The target is a DUF4183 domain-containing protein from Clostridium kluyveri, possibly a single domain of it.

Target sequence: MAGIKNFTNSTDKKLAITIYIRDGENPGNTAGTQQFSLDRFETKQITYGNARNIYLNGMNVVSMYDGQVTGEQKFIIQRGSPLDDLFNRNNHIWIKVIENLFDISSSND

Starting nanobody, numbered sequentially along the chain: QVQLQESGGGLVQAGGSLRLTCALSERPSSSYILGWFRQPPGKEREFVASLRVKDGITHYTDSVKGRFTISRDNAENTLYLQMNSLKTEDTAVYYCAALDLSTSRGGPPSVYWGQGTQVTVSS

Backbone model:
């Protein structure tokens, strides 16, 4: 069974998202990427990876807004870290803007 | 906690107009984005329009652009959605929302929702 996660864009920006898929359980191993967009305030449910590859190794968020390009990138280095827990223990990722920087957080529905 | 209460929904013929009103229980600070969302029958709630309190910048979903106008009255703590040239696909429960961008990092955003008002557009 593939990974399933909800992503919510809690901003008034259109976002381009790249998720980085882990190969198995070791963050050192990668199984590629998957890309999607989120319109302003949009939630999408994303099915990613496959039965072997249900974990994420990170995420990249990019927007173009009033002639500016802004982005945020998070990569998981260590299994069990707070960042690993953020992406891989919870089923809902929230994207906010706080003080002109993206904030990425998670919770369970 | 800000509370929101919608009004102005109803039954209207296609091509008609309605103005939705959202009363806020307190004056929103510059950290807020105010918005209208709608839930069509059998569908998920979707974005309609937003207004950033800090600078007044507005955004609209493509299907309503040119027909709907979001605005606010700062003196009365009121958000409006003027809906013109209504179509049957605009039928939905309309919700106003306030998103507080001053919320600390590391968590779901603080979003306050109204109870919703039904808009029905007949052919």
């Amino acid at each position: 069974m593939a990974g399933i996660k909800n992503f919510t864009n809690s901003t008034d920006k259109k976002l381009a998202i790249t998720i980085y898929i882990r190969d198995g359980e070791n963050p050192g191993n990668t199984a590629g990427t998957q890309q999607f967009s989120l319109d302003r305030f949009e939630t999408k449910q994303i099915t990613y990876g496959n039965a072997r590859n249900i974990y994420l190794n990170g995420m990249n968020v990019v927007s173009m807004y009033d002639g500016q390009v802004t982005g945020e990138q998070k990569f998981i280095i260590q299994r069990g870290s707070p960042l690993d827990d953020l992406f891989n223990r919870n089923n809902h990722i929230w994207i906010k803007v706080i003080e002109n920087l993206f904030d990425i957080s998670s919770s369970n529905d | 906690q800000v509370q929101l209460q919608e009004s102005g929904g109803g039954l209207v013929q296609a091509g008609g107009s309605l103005r939705l009103t959202c009363a806020l229980s307190e004056r929103p600070s510059s950290s807020y984005i105010l918005g209208w969302f709608r839930q069509p029958p059998g569908k998920e709630r979707e974005f309609v329009a937003s207004l950033r309190v800090k600078d007044g910048i507005t955004h609209y979903t493509d299907s309503v652009k040119g027909r709907f106008t979001i605005s606010r009255d700062n003196a009365e703590n009121t958000l409006y959605l003027q809906m013109n040239s209504l179509k049957t696909e605009d039928t939905a429960v309309y919700y106003c929302a306030a998103l507080d961008l001053s919320t600390s990092r590391g968590g779901p955003p603080s979003v306050y929702w109204g109870q919703g008002t039904q808009v029905t557009v007949s052919s």

Every structure and binding outcome here is a computed prediction, not a measurement.

How would you rate P109E, in the binder's CDR3, as a change to binding? Most likely harmful, the prediction says. Pro109 rests against the target's Ser10, Trp94 and Lys96, and with glutamate there the binder has no reliable modelled position. A negative charge might seem a good partner for the lysine, but the proline ring probably offers something more useful: a stiff backbone and a compact nonpolar surface against the tryptophan. The starting design remains the current lead.

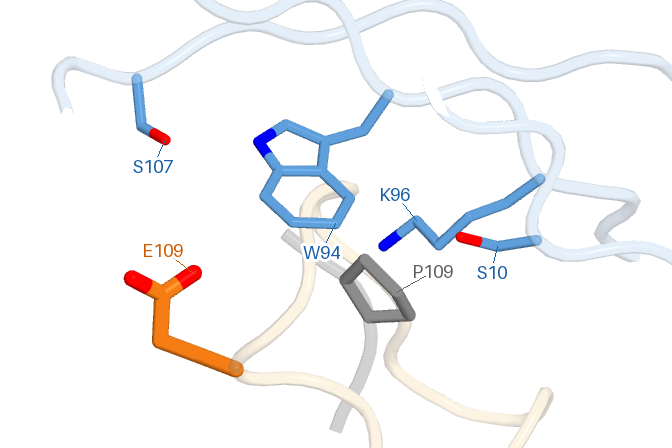
P109E is laid onto the earlier design's pose near the target's Ser10, Trp94 and Lys96, with the old side chain gray, the new one orange and target residues blue. The close-ups each come from a single predicted structure, whose polar contacts are dashed; the text follows the consensus of the predictions, so the two can differ.

True or false: relative to the current lead, R105L with P109H would favor binding. False; the pair is predicted to disfavor it. In CDR3, Arg105 lies against the target's Ile98, while Pro109 meets Ser10, Trp94 and Lys96. Leucine looks a reasonable neighbor for isoleucine, but it gives up arginine's reach and charge, and histidine removes the proline's constraint. The design finds no convincing pose, and the blame cannot be divided between the replacements. Neither is kept.

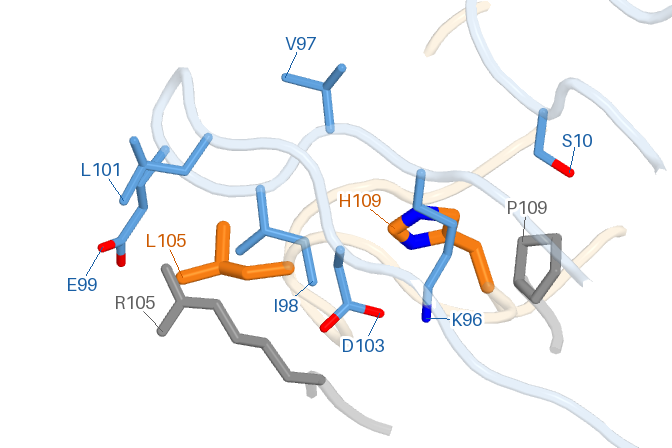
R105L and P109H are laid onto the earlier design's pose near the target's Ser10, Lys96, Ile98 and Asp103.

Is it true that S50Y would leave binding unaffected? No, predicted binding drops. Ser50 in CDR2 touches the target's Phe41, which is also surrounded by the binder's Ile33, Phe37, Phe47 and Leu99. Aromatic rings often pair well, but this pocket may have no room for another. The tyrosine design cannot be placed with confidence, so crowding is only an inference. Serine stays.

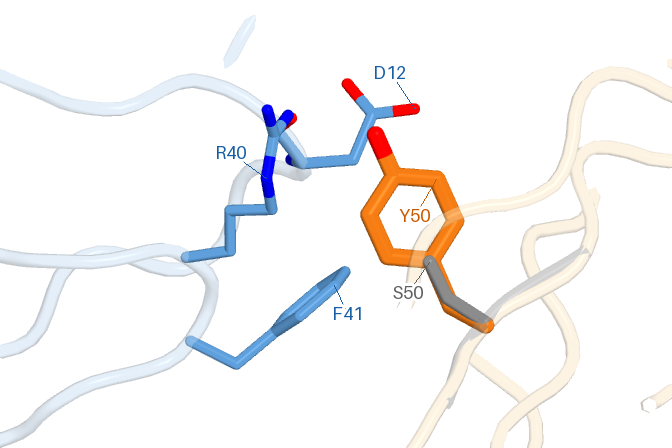
S50Y is laid onto the earlier design's pose beside the target's Asp12, Arg40 and Phe41.

Could you say whether the binder attaches better after T103N? No, it is predicted to attach less well. Thr103 in CDR3 only grazes the target's Ile98, yet the asparagine design has no dependable pose. So light a contact does not explain the loss, and threonine is retained.

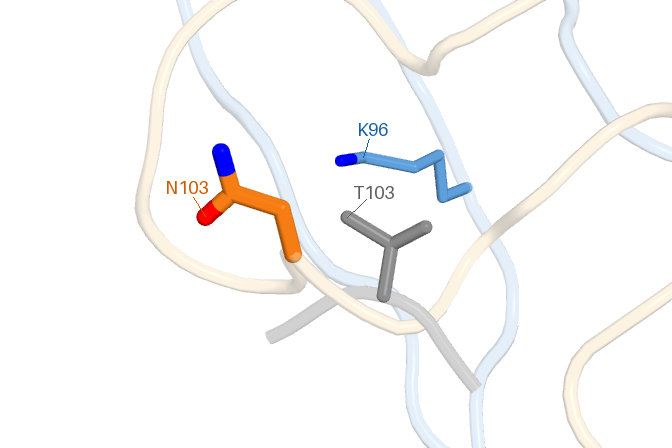
T103N is shown with the target's Lys96.

True or false: a design with L101G and P109A would outperform the current lead. False, it is expected to underperform. The binder's Leu101, in CDR3, brushes the target's Val97 and Ile98, and Pro109 sits against Ser10, Trp94 and Lys96. Both replacements remove side-chain surface and free the backbone, which could leave the loop too loose to hold its shape. No trustworthy pose emerges, the separate effects are unknown, and both are discarded.

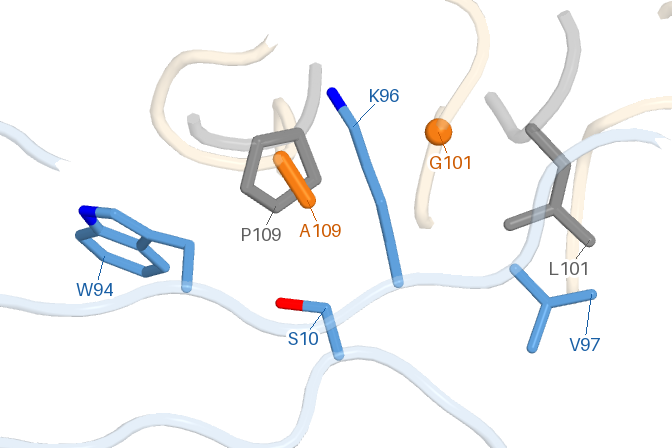
L101G and P109A are shown with the target's Ser10, Trp94, Lys96 and Val97.

How would binding shift if the binder took on G106I? It would likely weaken, by the prediction. Gly106 in CDR3 makes a backbone hydrogen bond to the target's Asp103, and the isoleucine design does not settle into a credible pose. Glycine can adopt backbone angles and approach distances that a branched side chain forbids, and this stretch of the loop probably needs that freedom. The lead is unchanged.

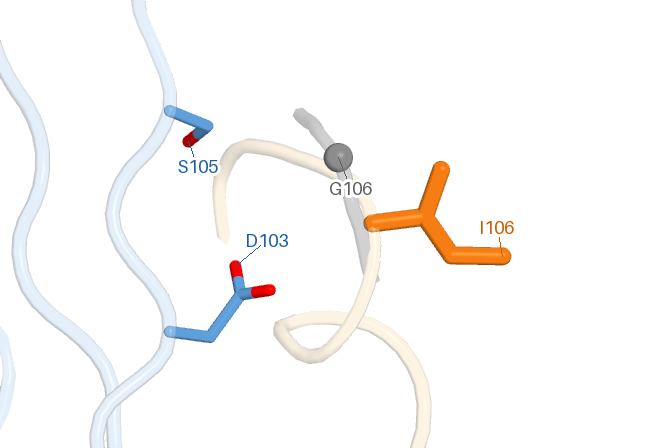
G106I is laid onto the earlier design's pose next to the target's Asp103 and Ser105.

How does L99S rate as a modification? Its predicted effect is most likely harmful. Leu99 in CDR3 forms part of the wall around the target's Phe41. Serine is much shorter and probably leaves that ring less well covered, although the design's pose is too uncertain to show it. The lead keeps leucine.

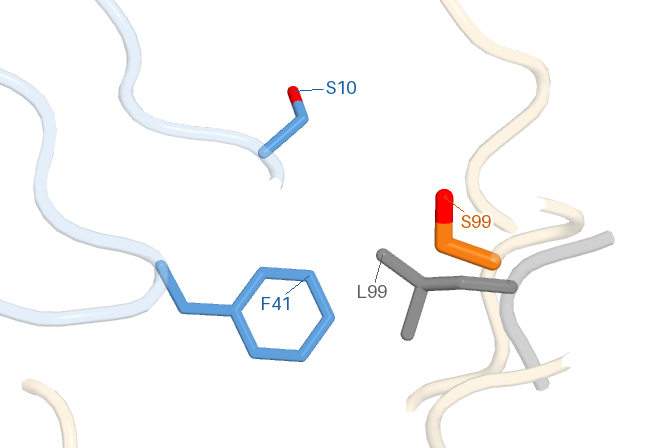
L99S is shown with the target's Ser10 and Phe41.

True or false: L101Q would favor binding relative to the current lead. True, according to the prediction. The binder's Leu101 makes only glancing contact with the target's Val97 and Ile98, whereas glutamine forms a hydrogen bond to the backbone of the target's Ser10. A flexible side chain ending in an amide seems to make better use of this spot than an underused hydrophobic one. The design with Gln101 becomes the current lead.

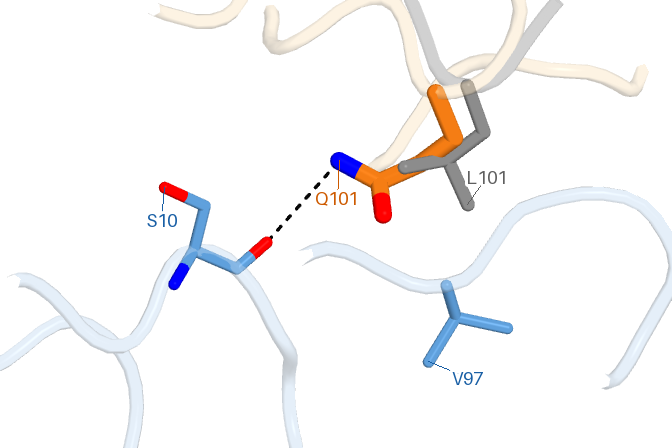
L101Q is shown with the target's Ser10 and Val97.

Would P108I leave binding as it is? No, predicted binding falls sharply. Pro108 in CDR3 lies against the target's Trp94, and with isoleucine the binder loses any well-defined placement. Since both side chains are nonpolar, hydrophobicity alone appears insufficient. Proline's ring probably both fits the tryptophan and fixes the path of the loop. It stays in the lead.

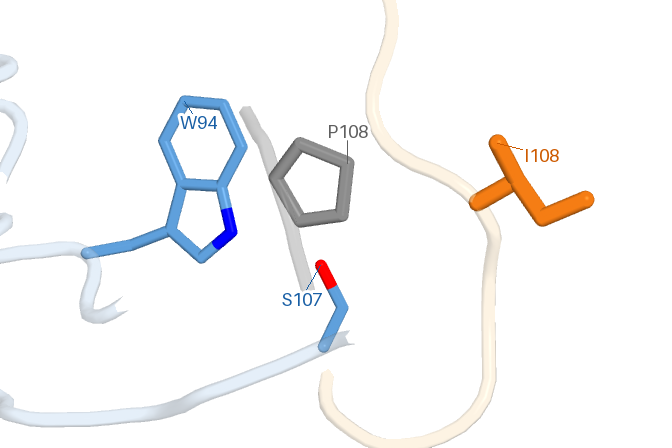
P108I is laid onto the earlier design's pose by the target's Trp94 and Ser107.

Does the binder attach better with H59D and G106D together? No, its modelled attachment is poorer. His59 in CDR2 presses against the target's Asp12 and Arg40 and hydrogen bonds to the arginine. Aspartate makes a salt bridge with Arg40 but gives up the packing, and it brings a negative charge toward Asp12. In this lead Gly106 only skims the target's Lys96 and Ser105, as does Asp106. The binder's Ser50 also loses its contact with the target's Phe41. Either replacement could be responsible, and the new salt bridge does not rescue the pair, which is dropped.

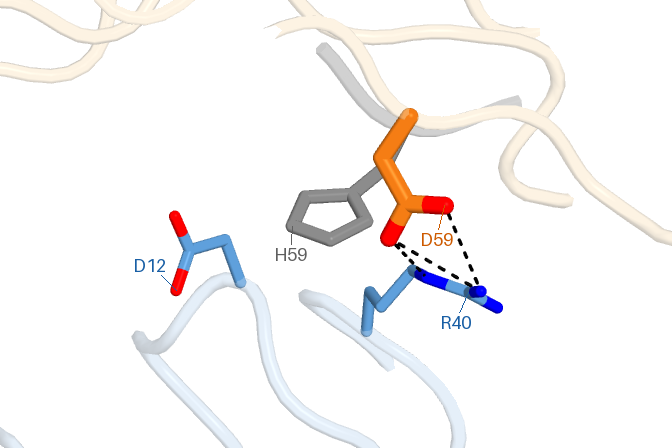
H59D is shown with the target's Asp12 and Arg40.

True or false: the H59S design would beat the current lead. False, it is computed to fall behind. Serine preserves a hydrogen bond to the target's Arg40 but no longer lies against Asp12 or Arg40 as histidine does. Because this replacement is made alone, it suggests that the ring's packing matters in addition to the hydrogen bond. His59 is retained.

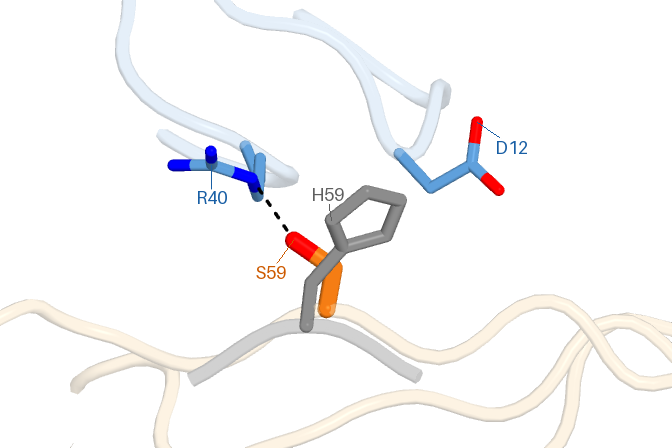
H59S is shown with the target's Asp12 and Arg40.

Which way would binding move with S104D and P108Q? It is predicted to weaken greatly. In the lead's CDR3, Ser104 has only a faint contact with the target's Lys96, and Pro108 rests on Trp94. Aspartate could in principle attract the lysine, but the design has no reliable pose in which to look for that. The large loss resembles the one with P108I, making the missing proline a likely cause, though Asp104 may contribute. Neither is carried forward.

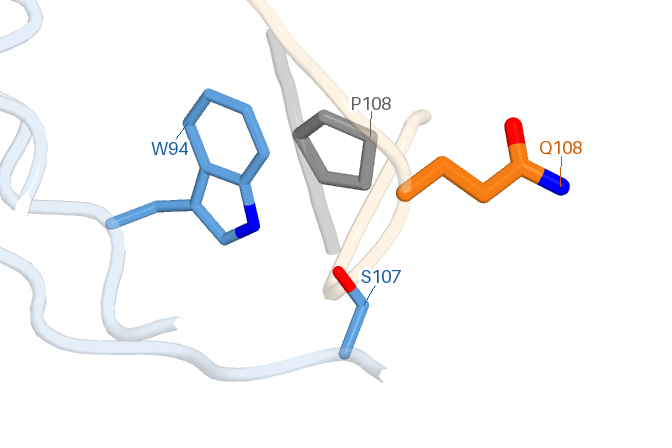
P108Q is shown with the target's Trp94 and Ser107.

How would you rate I33H combined with H59E? Most likely harmful, as modelled. Ile33 in CDR1 contacts the target's Asp12 and Phe41, and histidine does the same. Glu59 trades His59's packing and hydrogen bond with the target's Arg40 for a salt bridge, and lies against Asp12 and Tyr65. Meanwhile the binder's Pro109 loses contact with the target's Lys96. An acid next to Asp12 may cost what the salt bridge gains, but a more polar residue beside Phe41 could also hurt. The lead stays as it is.

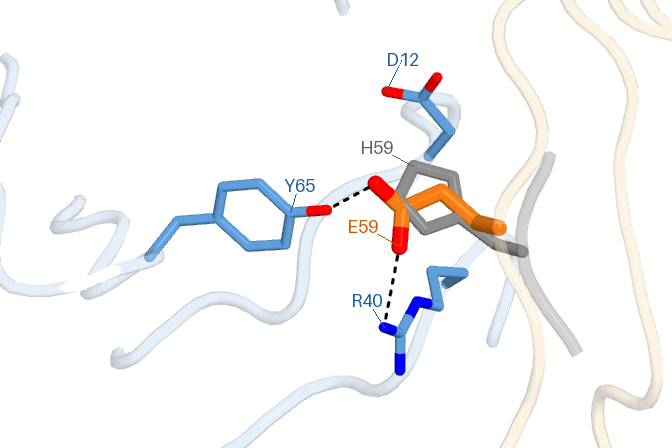
H59E is shown with the target's Asp12, Arg40 and Tyr65.

True or false: compared with the current lead, L99H would favor binding. True, predicted binding improves. Histidine lies against the target's Phe41 just as leucine does, while the binder's Ser50 slips out of contact with that ring. These contacts do not by themselves explain the gain. One possibility, consistent with the loss for serine, is that position 99 needs enough bulk to cover Phe41 and that a flat ring does it better. His99 joins Gln101 in the current lead.

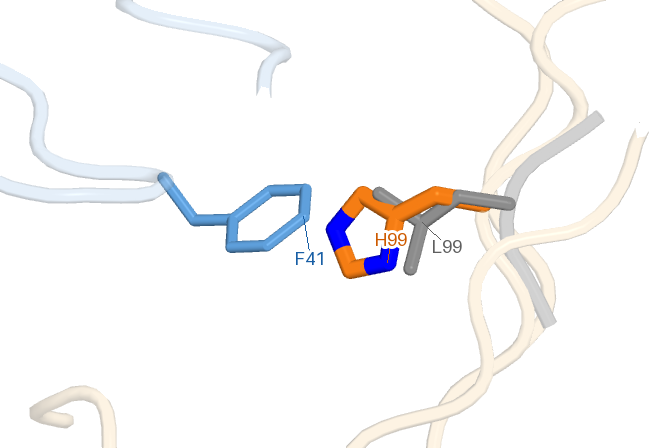
L99H is shown with the target's Phe41.

Is it true that I33F with S102K would make no difference to binding? No, it is expected to rise. Phe33 keeps isoleucine's contacts with the target's Asp12 and Phe41, offering them a broader aromatic surface. In CDR3, Ser102 has no consistent contact, and lysine reaches the target's Lys96 and Ile98 only lightly. Elsewhere, the binder's Ser50 regains the target's Phe41, and His99 now both touches and hydrogen bonds to the target's Ser10. The pocket may be seated more snugly, but neither replacement can be credited alone. Both enter the current lead.

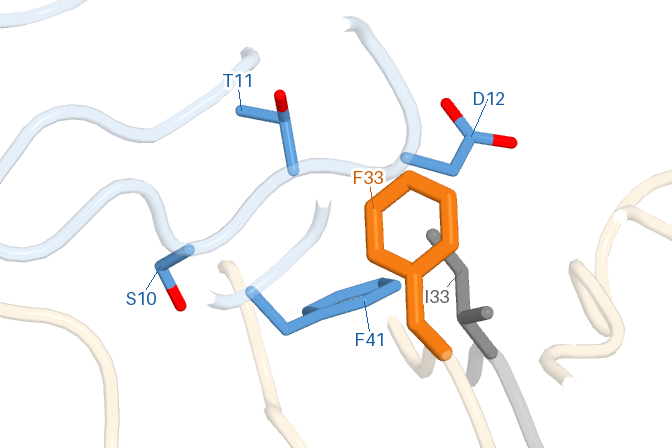
I33F is shown with the target's Ser10, Thr11, Asp12 and Phe41.

Can you say whether G106N makes the binder attach better? No, the prediction has it attaching less well. In this lead Gly106 has its backbone hydrogen bond to the target's Asp103. Asparagine loses that bond and merely brushes the target's Asp103, Ile104, Ser105 and Ser106. The binder's Phe33 picks up a contact with the target's Thr11, which is not enough to compensate. Together with the isoleucine and aspartate designs, this suggests that a side chain here hinders the loop's close approach. Glycine stays.

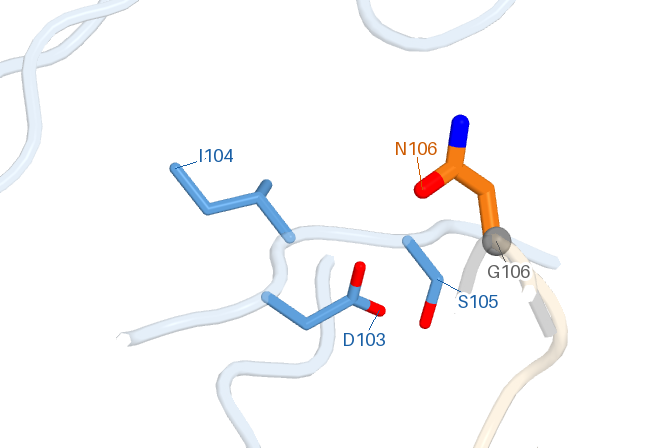
G106N is shown with the target's Asp103, Ile104 and Ser105.

True or false: the T103Y design would outperform the current lead. False, the two are predicted to roughly tie. Tyrosine, like threonine, only grazes the target's Ile98, so its extra bulk apparently goes unused. The contacts do not reveal why tyrosine is tolerated here when asparagine fares worse in an earlier lead. The binder keeps Thr103.

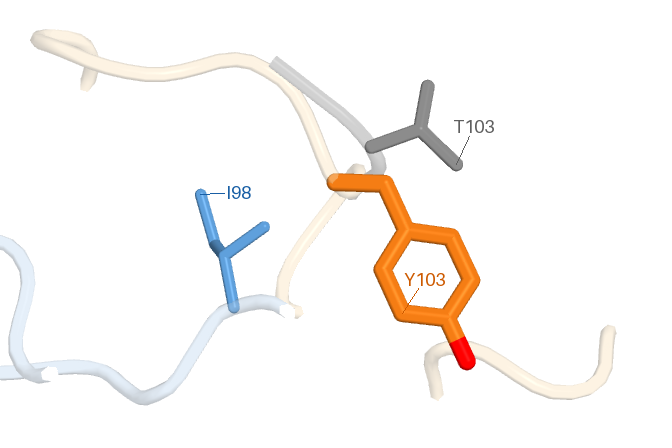
T103Y is shown with the target's Ile98.

How would binding shift if the binder took on F33W and G106D? It would likely weaken a great deal, by the prediction. Trp33 still meets the target's Asp12 and Phe41, but Asp106 loses glycine's backbone hydrogen bond to the target's Asp103 and holds no lasting contact. The binder's Arg52 loses its salt bridge with Asp12, and His59 hydrogen bonds to Asp12 instead of Arg40. Gln101 also loses a hydrogen bond to the backbone of the target's Val97. The larger ring may displace its neighbors, and the new acid may be repelled by Asp103, but the two effects cannot be separated. Both replacements are rejected.

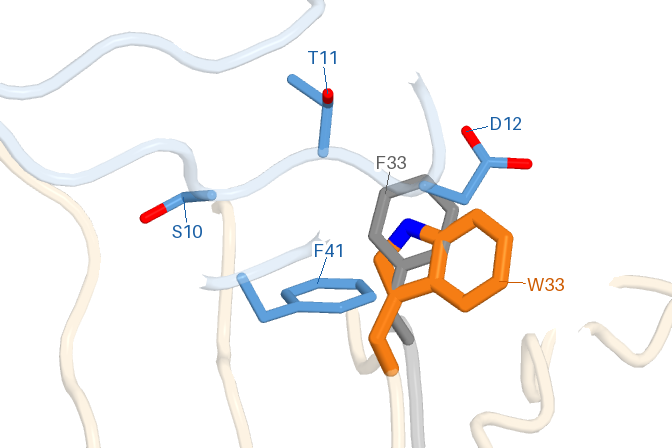
F33W is shown with the target's Ser10, Thr11, Asp12 and Phe41.

The best design overall carries I33F, L99H, L101Q and S102K. It is predicted to bind far better than the starting nanobody, with moderate confidence in the modelled interface.

Final sequence: QVQLQESGGGLVQAGGSLRLTCALSERPSSSYFLGWFRQPPGKEREFVASLRVKDGITHYTDSVKGRFTISRDNAENTLYLQMNSLKTEDTAVYYCAAHDQKTSRGGPPSVYWGQGTQVTVSS

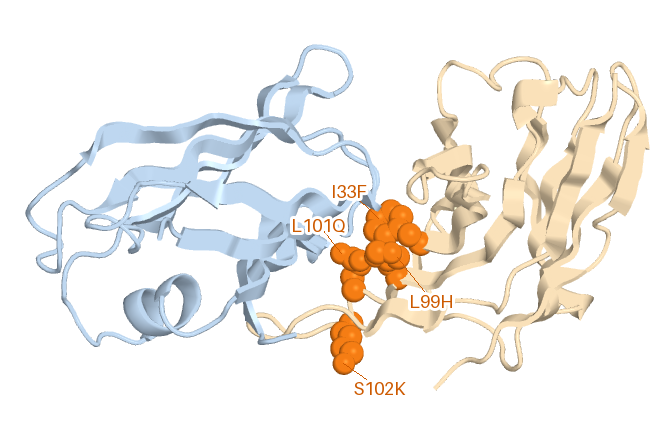
The whole final complex has the target in pale blue, the binder in pale orange and the side chains that differ from the start as orange spheres.

The predictions favor a binder that encloses the target's Phe41 with Phe33, Phe37, Phe47, a small Ser50 and His99, although the benefit of Phe33 is seen only together with Lys102. Beside this pocket, the binder's Arg52 forms a salt bridge with the target's Asp12, despite the like charge of nearby Lys13. His59 supplies both packing and a hydrogen bond at the target's Arg40.

In CDR3, they favor polar side chains with some reach: His99 hydrogen bonds to the target's Ser10, and Gln101 to Ser10 and the backbone of Val97. The binder's Arg105 lies against the target's Ile98 and pairs with Asp103. Ser104, Gly106 and Gly107 make backbone hydrogen bonds along the target's strands at Lys96, Asp103 and Ser105, and Pro108 and Pro109 rest on its Trp94.

The predictions argue against replacing either proline, especially Pro108, adding a side chain at binder position 106, enlarging Ser50 to tyrosine, shrinking position 99 to serine or putting asparagine at 103. They also favor keeping His59, since no design that exchanges it comes out ahead, even with a new salt bridge.